User: How can a small helical binder grip a site made mostly of loops, where polar groups that are comfortable in water lie among aromatic rings? The target is free methionine-R-sulfoxide reductase.

Target sequence: MFSFSDNDLQHLPRNLQSLIADDDNLISVLANTSALLNQQLTDINWVGFYLLNAQNILTLGPFQGKIACTRIAVGKGVCGQAVAQNRILRIDNVHQFEGHIACDSASNSEIVLPLHKNGEIIGVLDIDSPHFARFTEQEQTILAECITILEQHLSTLP

Starting binder: VRAKKTPEELAESALDQLEELEKNPNDYPTKEDYEKAIELAEEALRIAEEKGVDVAAKIRARARR

Co-folded model of the target and the binder:
Amino acid sequence: MFSFSDNDLQHLPRNLQSLIADDDNLISVLANTSALLNQQLTDINWVGFYLLNAQNILTLGPFQGKIACTRIAVGKGVCGQAVAQNRILRIDNVHQFEGHIACDSASNSEIVLPLHKNGEIIGVLDIDSPHFARFTEQEQTILAECITILEQHLSTLP
Amino acid sequence: VRAKKTPEELAESALDQLEELEKNPNDYPTKEDYEKAIELAEEALRIAEEKGVDVAAKIRARARR
């Protein structure tokens, strides 16, 4: 069992690398990544992955938090738009986001980062907070580094 | 279609955040990040008040905690 300090944003990328280095299973990698992020990010209420299925629909993957939507169409909500635009979406107020879908009524802000394998988008990392403007540019940079670490690890898996 | 936050829930969440910001003003990396968070939370309170929430009563109740 790995032991990481709570609320350790500064060391999050290196902790992630250490956590997943010997894990060759996609589901456990994403599950433990969700758990690490939930432990090391303050003031969030949901963190997890949605994975694109064969019909190009985001399907609920490993996560931490309350019950969530199980399916999100590309182009719908922050997650679906992040896929459609293939870019990070950082939303300071979800109530002002056109097309927001309210899977968790407790959230006020959200950040969604696309996840790629072999250059192809396979899903998203989605993080919600009950606070407005919870995710800053600095945190986006750190989370993007975490996504790069994940993507590099996933490229080594079958 | 799932329901949005009620005006009461919006006010409670905004007040929660304003209290956290008051306690921890340096939790945000820059002054601009801090001010944006305050601005959005205060706007949420104005919206809730326009919809009938007694925000002053909620503030008084929280002061007694």

Expert: It has to cover nonpolar surface while replacing the hydrogen bonds that buried polar groups lose. All structures and binding outcomes here are computed predictions, not measurements. I label target residues as such; the others belong to the binder.

User: The first candidate carries L10Y, Q17L, K36V and A41W. What happens?

Expert: Gln17 packs against target His131 and Phe132 and hydrogen-bonds to the latter's backbone, Lys36 forms a salt bridge with target Asp92, and Leu10 and Ala41 graze target Phe132. The candidate comes out far behind in the prediction, with no reliable placement. Lost polar partners or added bulk could be responsible.

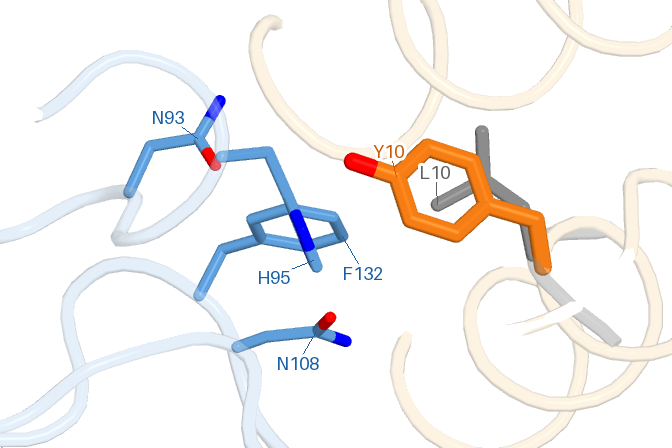
L10Y overlaid on the earlier pose near target His95 and Phe132, with the old side chain gray, the new one orange and target residues blue. Here and below, any dashes link polar atoms that lie close in one sampled model; the text counts only contacts that most of the models share.

User: What about K5S and E20F?

Expert: Lys5, in the opening loop, hydrogen-bonds along target Ser105 to Asn108, while Glu20 in helix 1 skims target His131. The pair is predicted to improve binding and becomes the baseline. Ser5 only brushes target His95, but Phe20 rests against target Asp43 and His131. That packing may outweigh the hydrogen bonds lost from Lys5 and Tyr28.

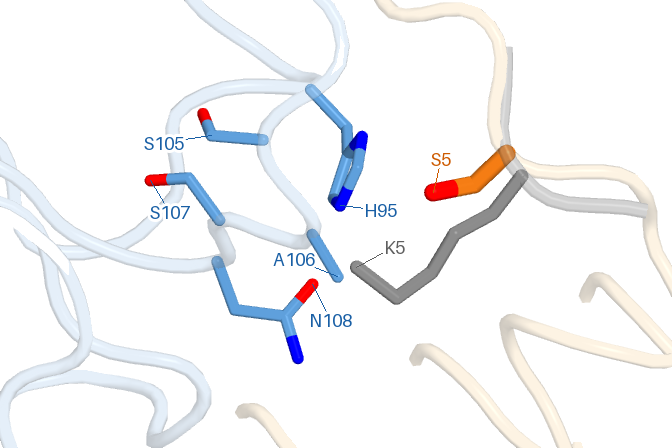
K5S beside target His95 and Ser105 to Asn108.

User: And R2Q, A3K, Q17I and F20I?

Expert: Arg2 and Ala3 lightly touch target Ala102, while Gln17 and Phe20 both lean on target His131. The predicted effect is strongly negative, and no dependable pose emerges. Isoleucine offers neither an amide nor a flat ring, which may explain it.

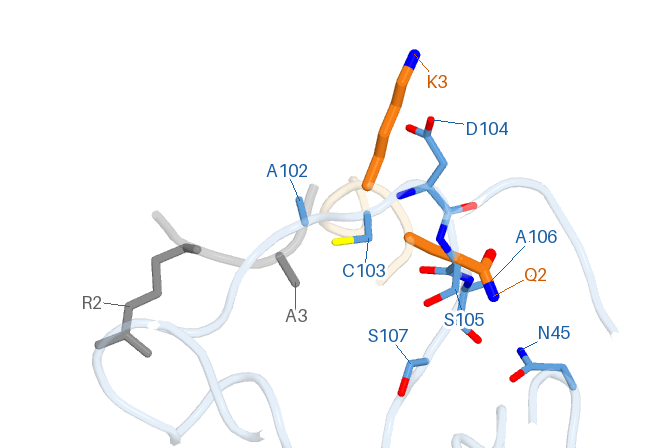
R2Q and A3K overlaid on the earlier pose near target Ala102 to Ser107.

User: How do R2Q, A3Q, A14F and A41V fare?

Expert: Arg2 and Ala3 are peripheral; Ala14 grazes target Phe132, and Ala41 packs against it. This candidate comes out behind in the prediction. Phe14 reaches target His95 and Phe132, but Ser13 loses its hydrogen bond to target Asn108, and Gln17 switches its backbone bond to target Pro130. Extra bulk seems to disturb neighboring contacts.

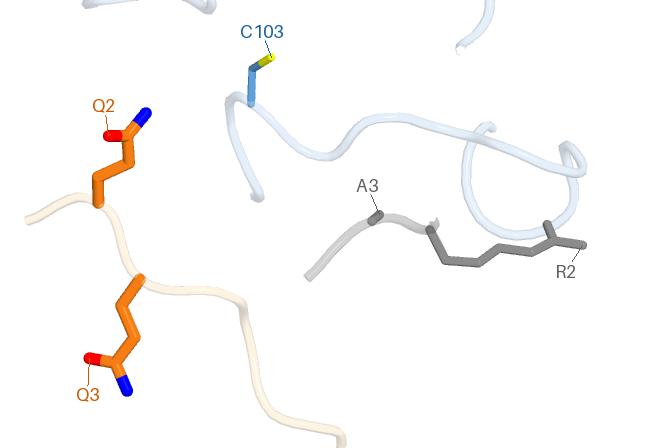
R2Q and A3Q near target Cys103, with the old binder overlaid on the new pose.

User: What do R2P and F20D do?

Expert: Arg2 skims target His100 and Ala102, and Phe20 lies against target Asp43 and His131. The modelled interface deteriorates sharply. Pro2 makes only glancing contacts, and Asp20 hardly reaches target His131. Aspartate probably sacrifices packing, and may be repelled by target Asp43.

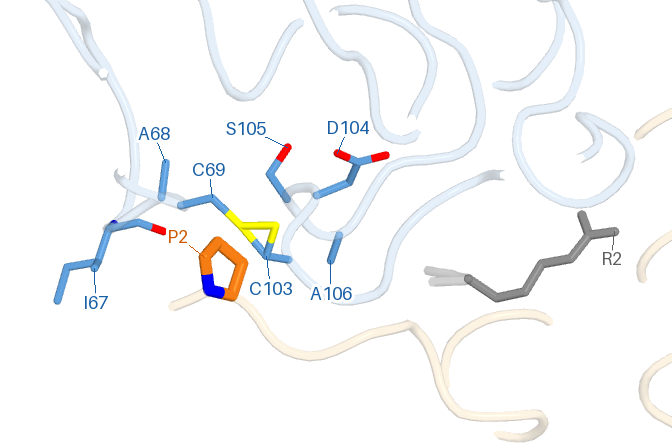
R2P near target Cys103 to Ala106, with the old binder overlaid on the new pose.

User: Suppose the swaps are Y28F and L40N?

Expert: Tyr28, in the loop between the helices, touches target Phe2 in this baseline. Leu40, in helix 2, covers target Asp92, Asn93 and Phe132. The swaps are predicted to impair binding greatly, leaving the binder's position uncertain. Asparagine likely covers that ring poorly, though the missing tyrosine hydroxyl could also matter.

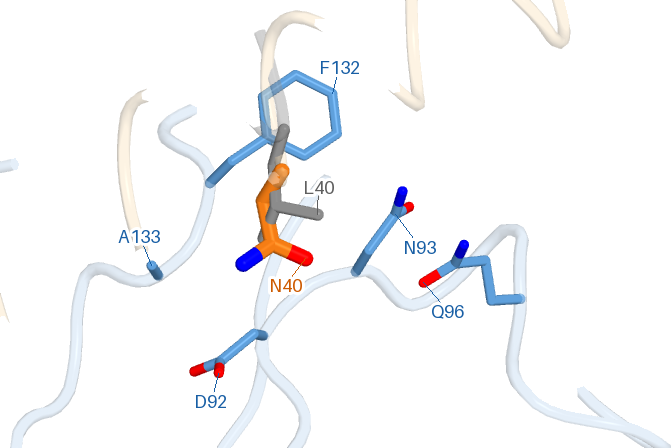
L40N among target Asp92, Asn93 and Phe132.

User: What follows from Q17V, F20E, D27Y and I47V?

Expert: Gln17 and Phe20 meet target His131, Asp27 lies against target Phe2 and Ser3, and Ile47 has no lasting partner. The candidate falls far behind in the prediction, without a settled pose. Losing the amide and ring together is again a plausible cause.

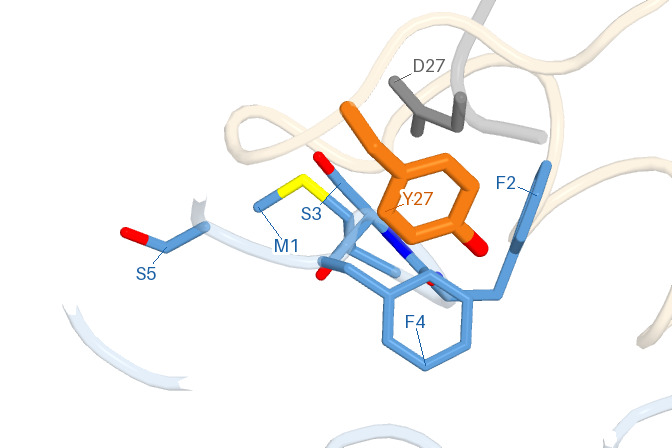
D27Y overlaid on the earlier pose near target Phe2 and Ser3.

User: How about R2K, A3V, Q17Y and F20Y?

Expert: Arg2 and Ala3 make faint contacts, whereas Gln17 bonds to the target backbone and Phe20 packs nearby. The predicted effect is heavily negative, with no trustworthy placement. Since Tyr20 keeps a ring, I suspect the bulky Tyr17, but this candidate cannot isolate it.

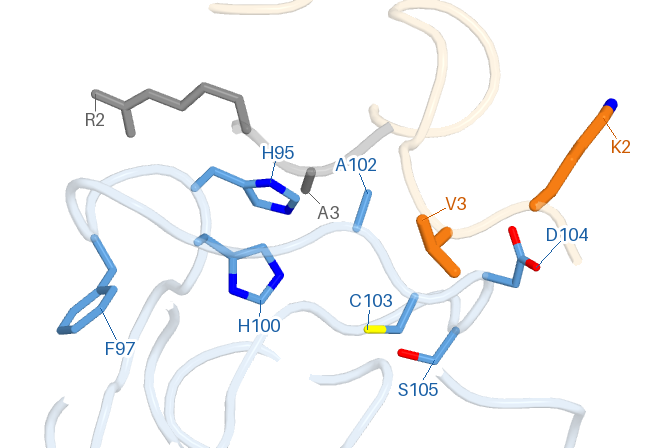
R2K and A3V overlaid on the earlier pose near target His100 and Ala102.

User: What happens with S5K and D33N?

Expert: Ser5 brushes target His95, and Asp33 in helix 2 rests on target Thr136. The modelled interface improves, making this the baseline. The binder shifts: Lys5 packs against target His95 and Ala106 and bonds to the backbone of target Ser105 and Ser107. Asn33 bonds to the backbone of target Ala133, and Tyr28 to that of target Phe132. Asparagine can donate a hydrogen bond where aspartate cannot, which may help, although either swap could drive the gain.

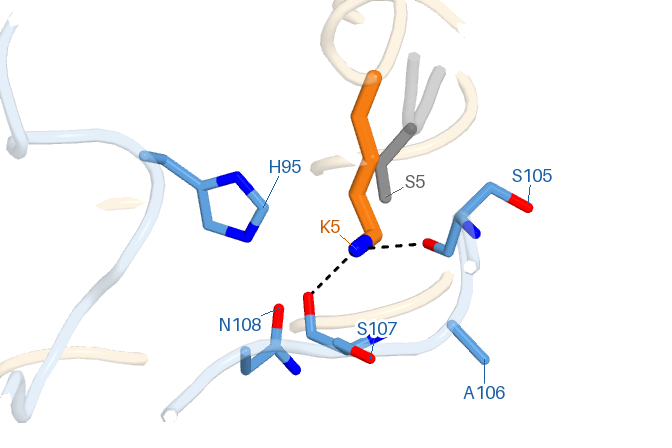
S5K beside target His95 and Ser105 to Asn108.

User: And A14W with F20T?

Expert: Ala14 just reaches target Phe132, while Phe20 covers target His131. The pair comes out far behind in the prediction. Trp14 gains packing and a hydrogen bond to target Asn108, but Thr20 makes no lasting contact and Lys5 loses its packing against target His95. As with Phe14, a large ring may cost more than it adds.

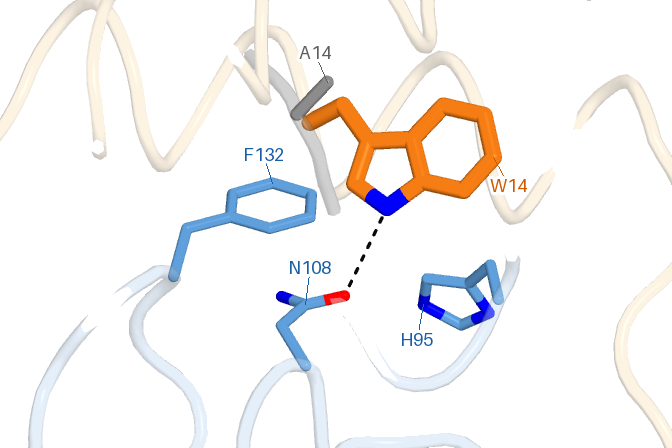
A14W among target His95, Asn108 and Phe132.

User: What of L10V and Y28Q?

Expert: Leu10 sits against target His95; Tyr28 lies against target His131 while bonding to the neighboring backbone. The modelled interface deteriorates badly. Val10 keeps its contact, whereas Gln28 disengages, suggesting that the tyrosine is the greater loss.

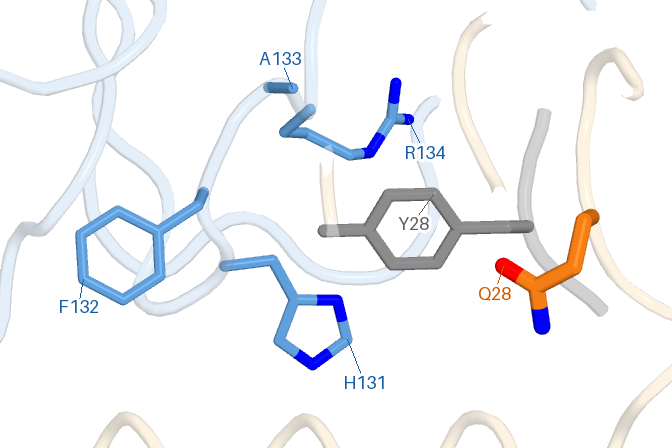
Y28Q beside target His131 to Arg134.

User: How does a candidate with K4Y, Y34K, A44E and I47H compare?

Expert: Lys4 grazes target His100 and Ala102, Ala44 target Phe132, and Ile47 target Gln96; Tyr34 has no regular partner. It comes out ahead in the prediction and becomes the baseline. Tyr4 packs against target His100 and bonds to its backbone. Glu44 hydrogen-bonds to target Asn93 and Gln96 while lying against target Phe132. Lys34 and His47 add little contact, so Tyr4 and Glu44 are the likelier contributors.

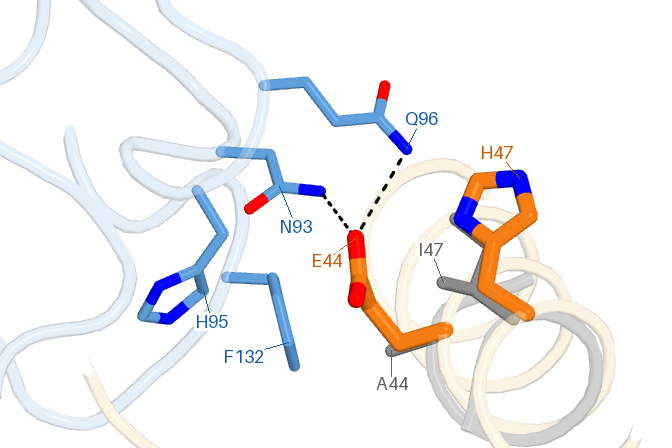
A44E and I47H near target Asn93, Gln96 and Phe132.

User: What do L10H and A37M bring?

Expert: Leu10 contacts target His95, and Ala37 in helix 2 nestles against target Phe132. The predicted effect is negative. His10 keeps the same partner, but Met37 meets target Ala133 instead, and Tyr28 loses its packing and backbone bond. The longer methionine may crowd that loop.

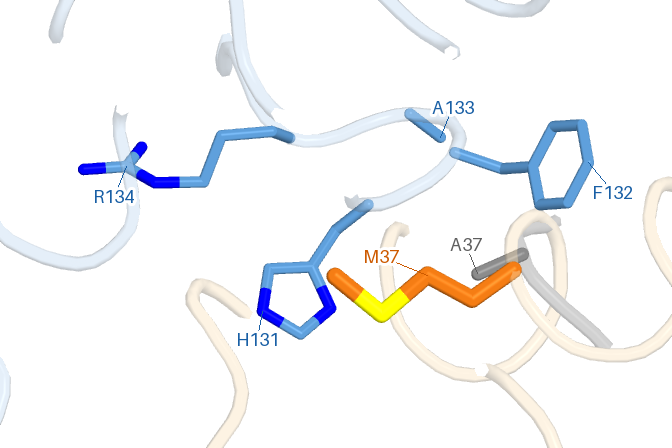
A37M beside target His131 to Arg134.

User: And R2E with Y28G?

Expert: Arg2 skims target Ala102, while Tyr28 engages target His131 and Phe132. These swaps are predicted to impair binding severely. Glu2 stays marginal and Gly28 loses contact. As with Gln28, Pro29 also stops packing against target Arg134, so tyrosine may help position the binder's loop.

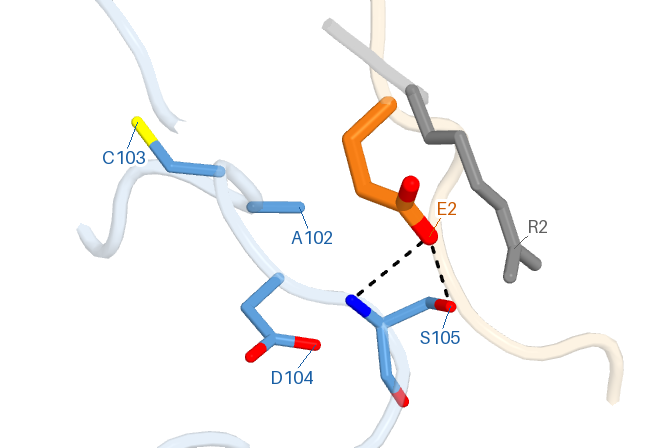
R2E near target Ala102 to Ser105.

User: What about L10V, Q17K, Y28F and L40D?

Expert: Leu10 touches target His95, Gln17 and Tyr28 both bond to the backbone of target Phe132, and Leu40 packs against that residue. The candidate lands far behind in the prediction, with no credible pose. Phe28 lacks a hydroxyl, and the new charges are probably costly to bury.

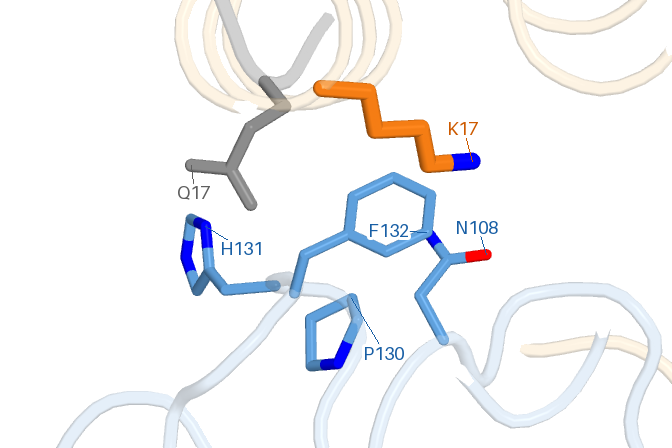
Q17K near target Asn108, His131 and Phe132.

User: How do Y4K, S13M, Q17Y and E44A fare?

Expert: Each old residue makes hydrogen bonds: Tyr4 to target His100, Ser13 to target Asn108, Gln17 to target Phe132, and Glu44 to target Asn93 and Gln96. The predicted effect is strongly negative, and the binder cannot be placed reliably. Disrupting so much of the polar network is the likely cause.

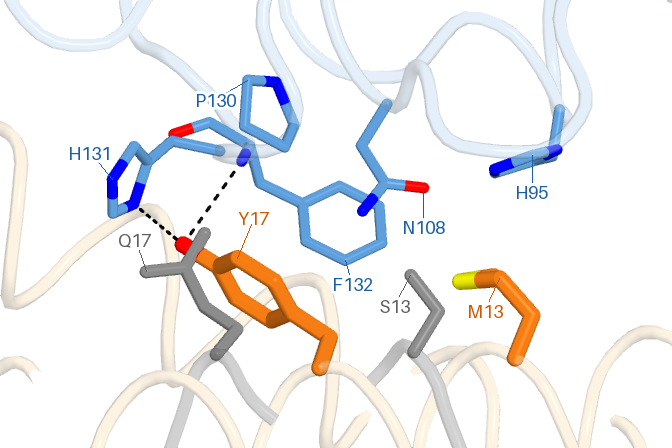
Q17Y and S13M near target Asn108, His131 and Phe132.

User: Which design is best overall?

Expert: The one from the twelfth candidate, which comes out far ahead of the start in the prediction, with a confidently modelled interface. It carries K4Y, E20F, D33N, Y34K, A44E and I47H, with Lys5 restored.

Final binder: VRAYKTPEELAESALDQLEFLEKNPNDYPTKENKEKAIELAEEELRHAEEKGVDVAAKIRARARR

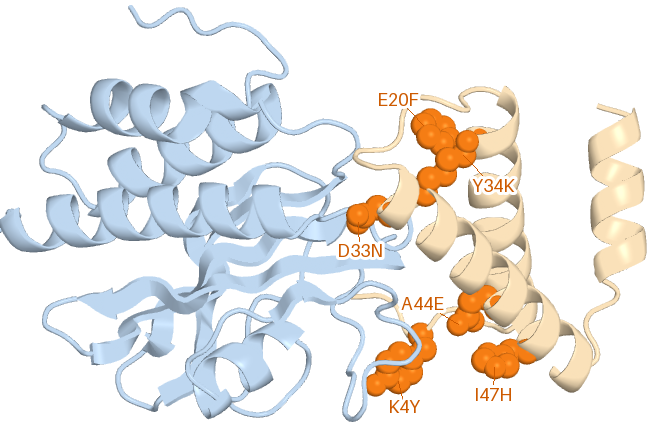
The final complex, with the target pale blue, the binder pale orange and side chains that differ from the start as orange spheres.

User: So what does this target want from a binder?

Expert: The predictions favor surrounding target Phe132 with a nonpolar Leu40 and small Ala37 and Ala41, while the Gln17 amide and Tyr28 hydroxyl bond to its backbone. They favor aromatic rings at binder positions 20 and 28 against target His131, with Lys5 and Leu10 against target His95. Around that center, they favor hydrogen bonds: Tyr4 to target His100, Ser13 to target Asn108, Asn33 to the backbone of target Ala133 and Phe135, and Glu44 to target Asn93 and Gln96.

Because the swaps come in groups, single-position preferences remain inferences. With that caution, the predictions argue against replacing Gln17, Phe20 or Tyr28, making position 40 polar, or adding bulk at positions 14, 37 and 41.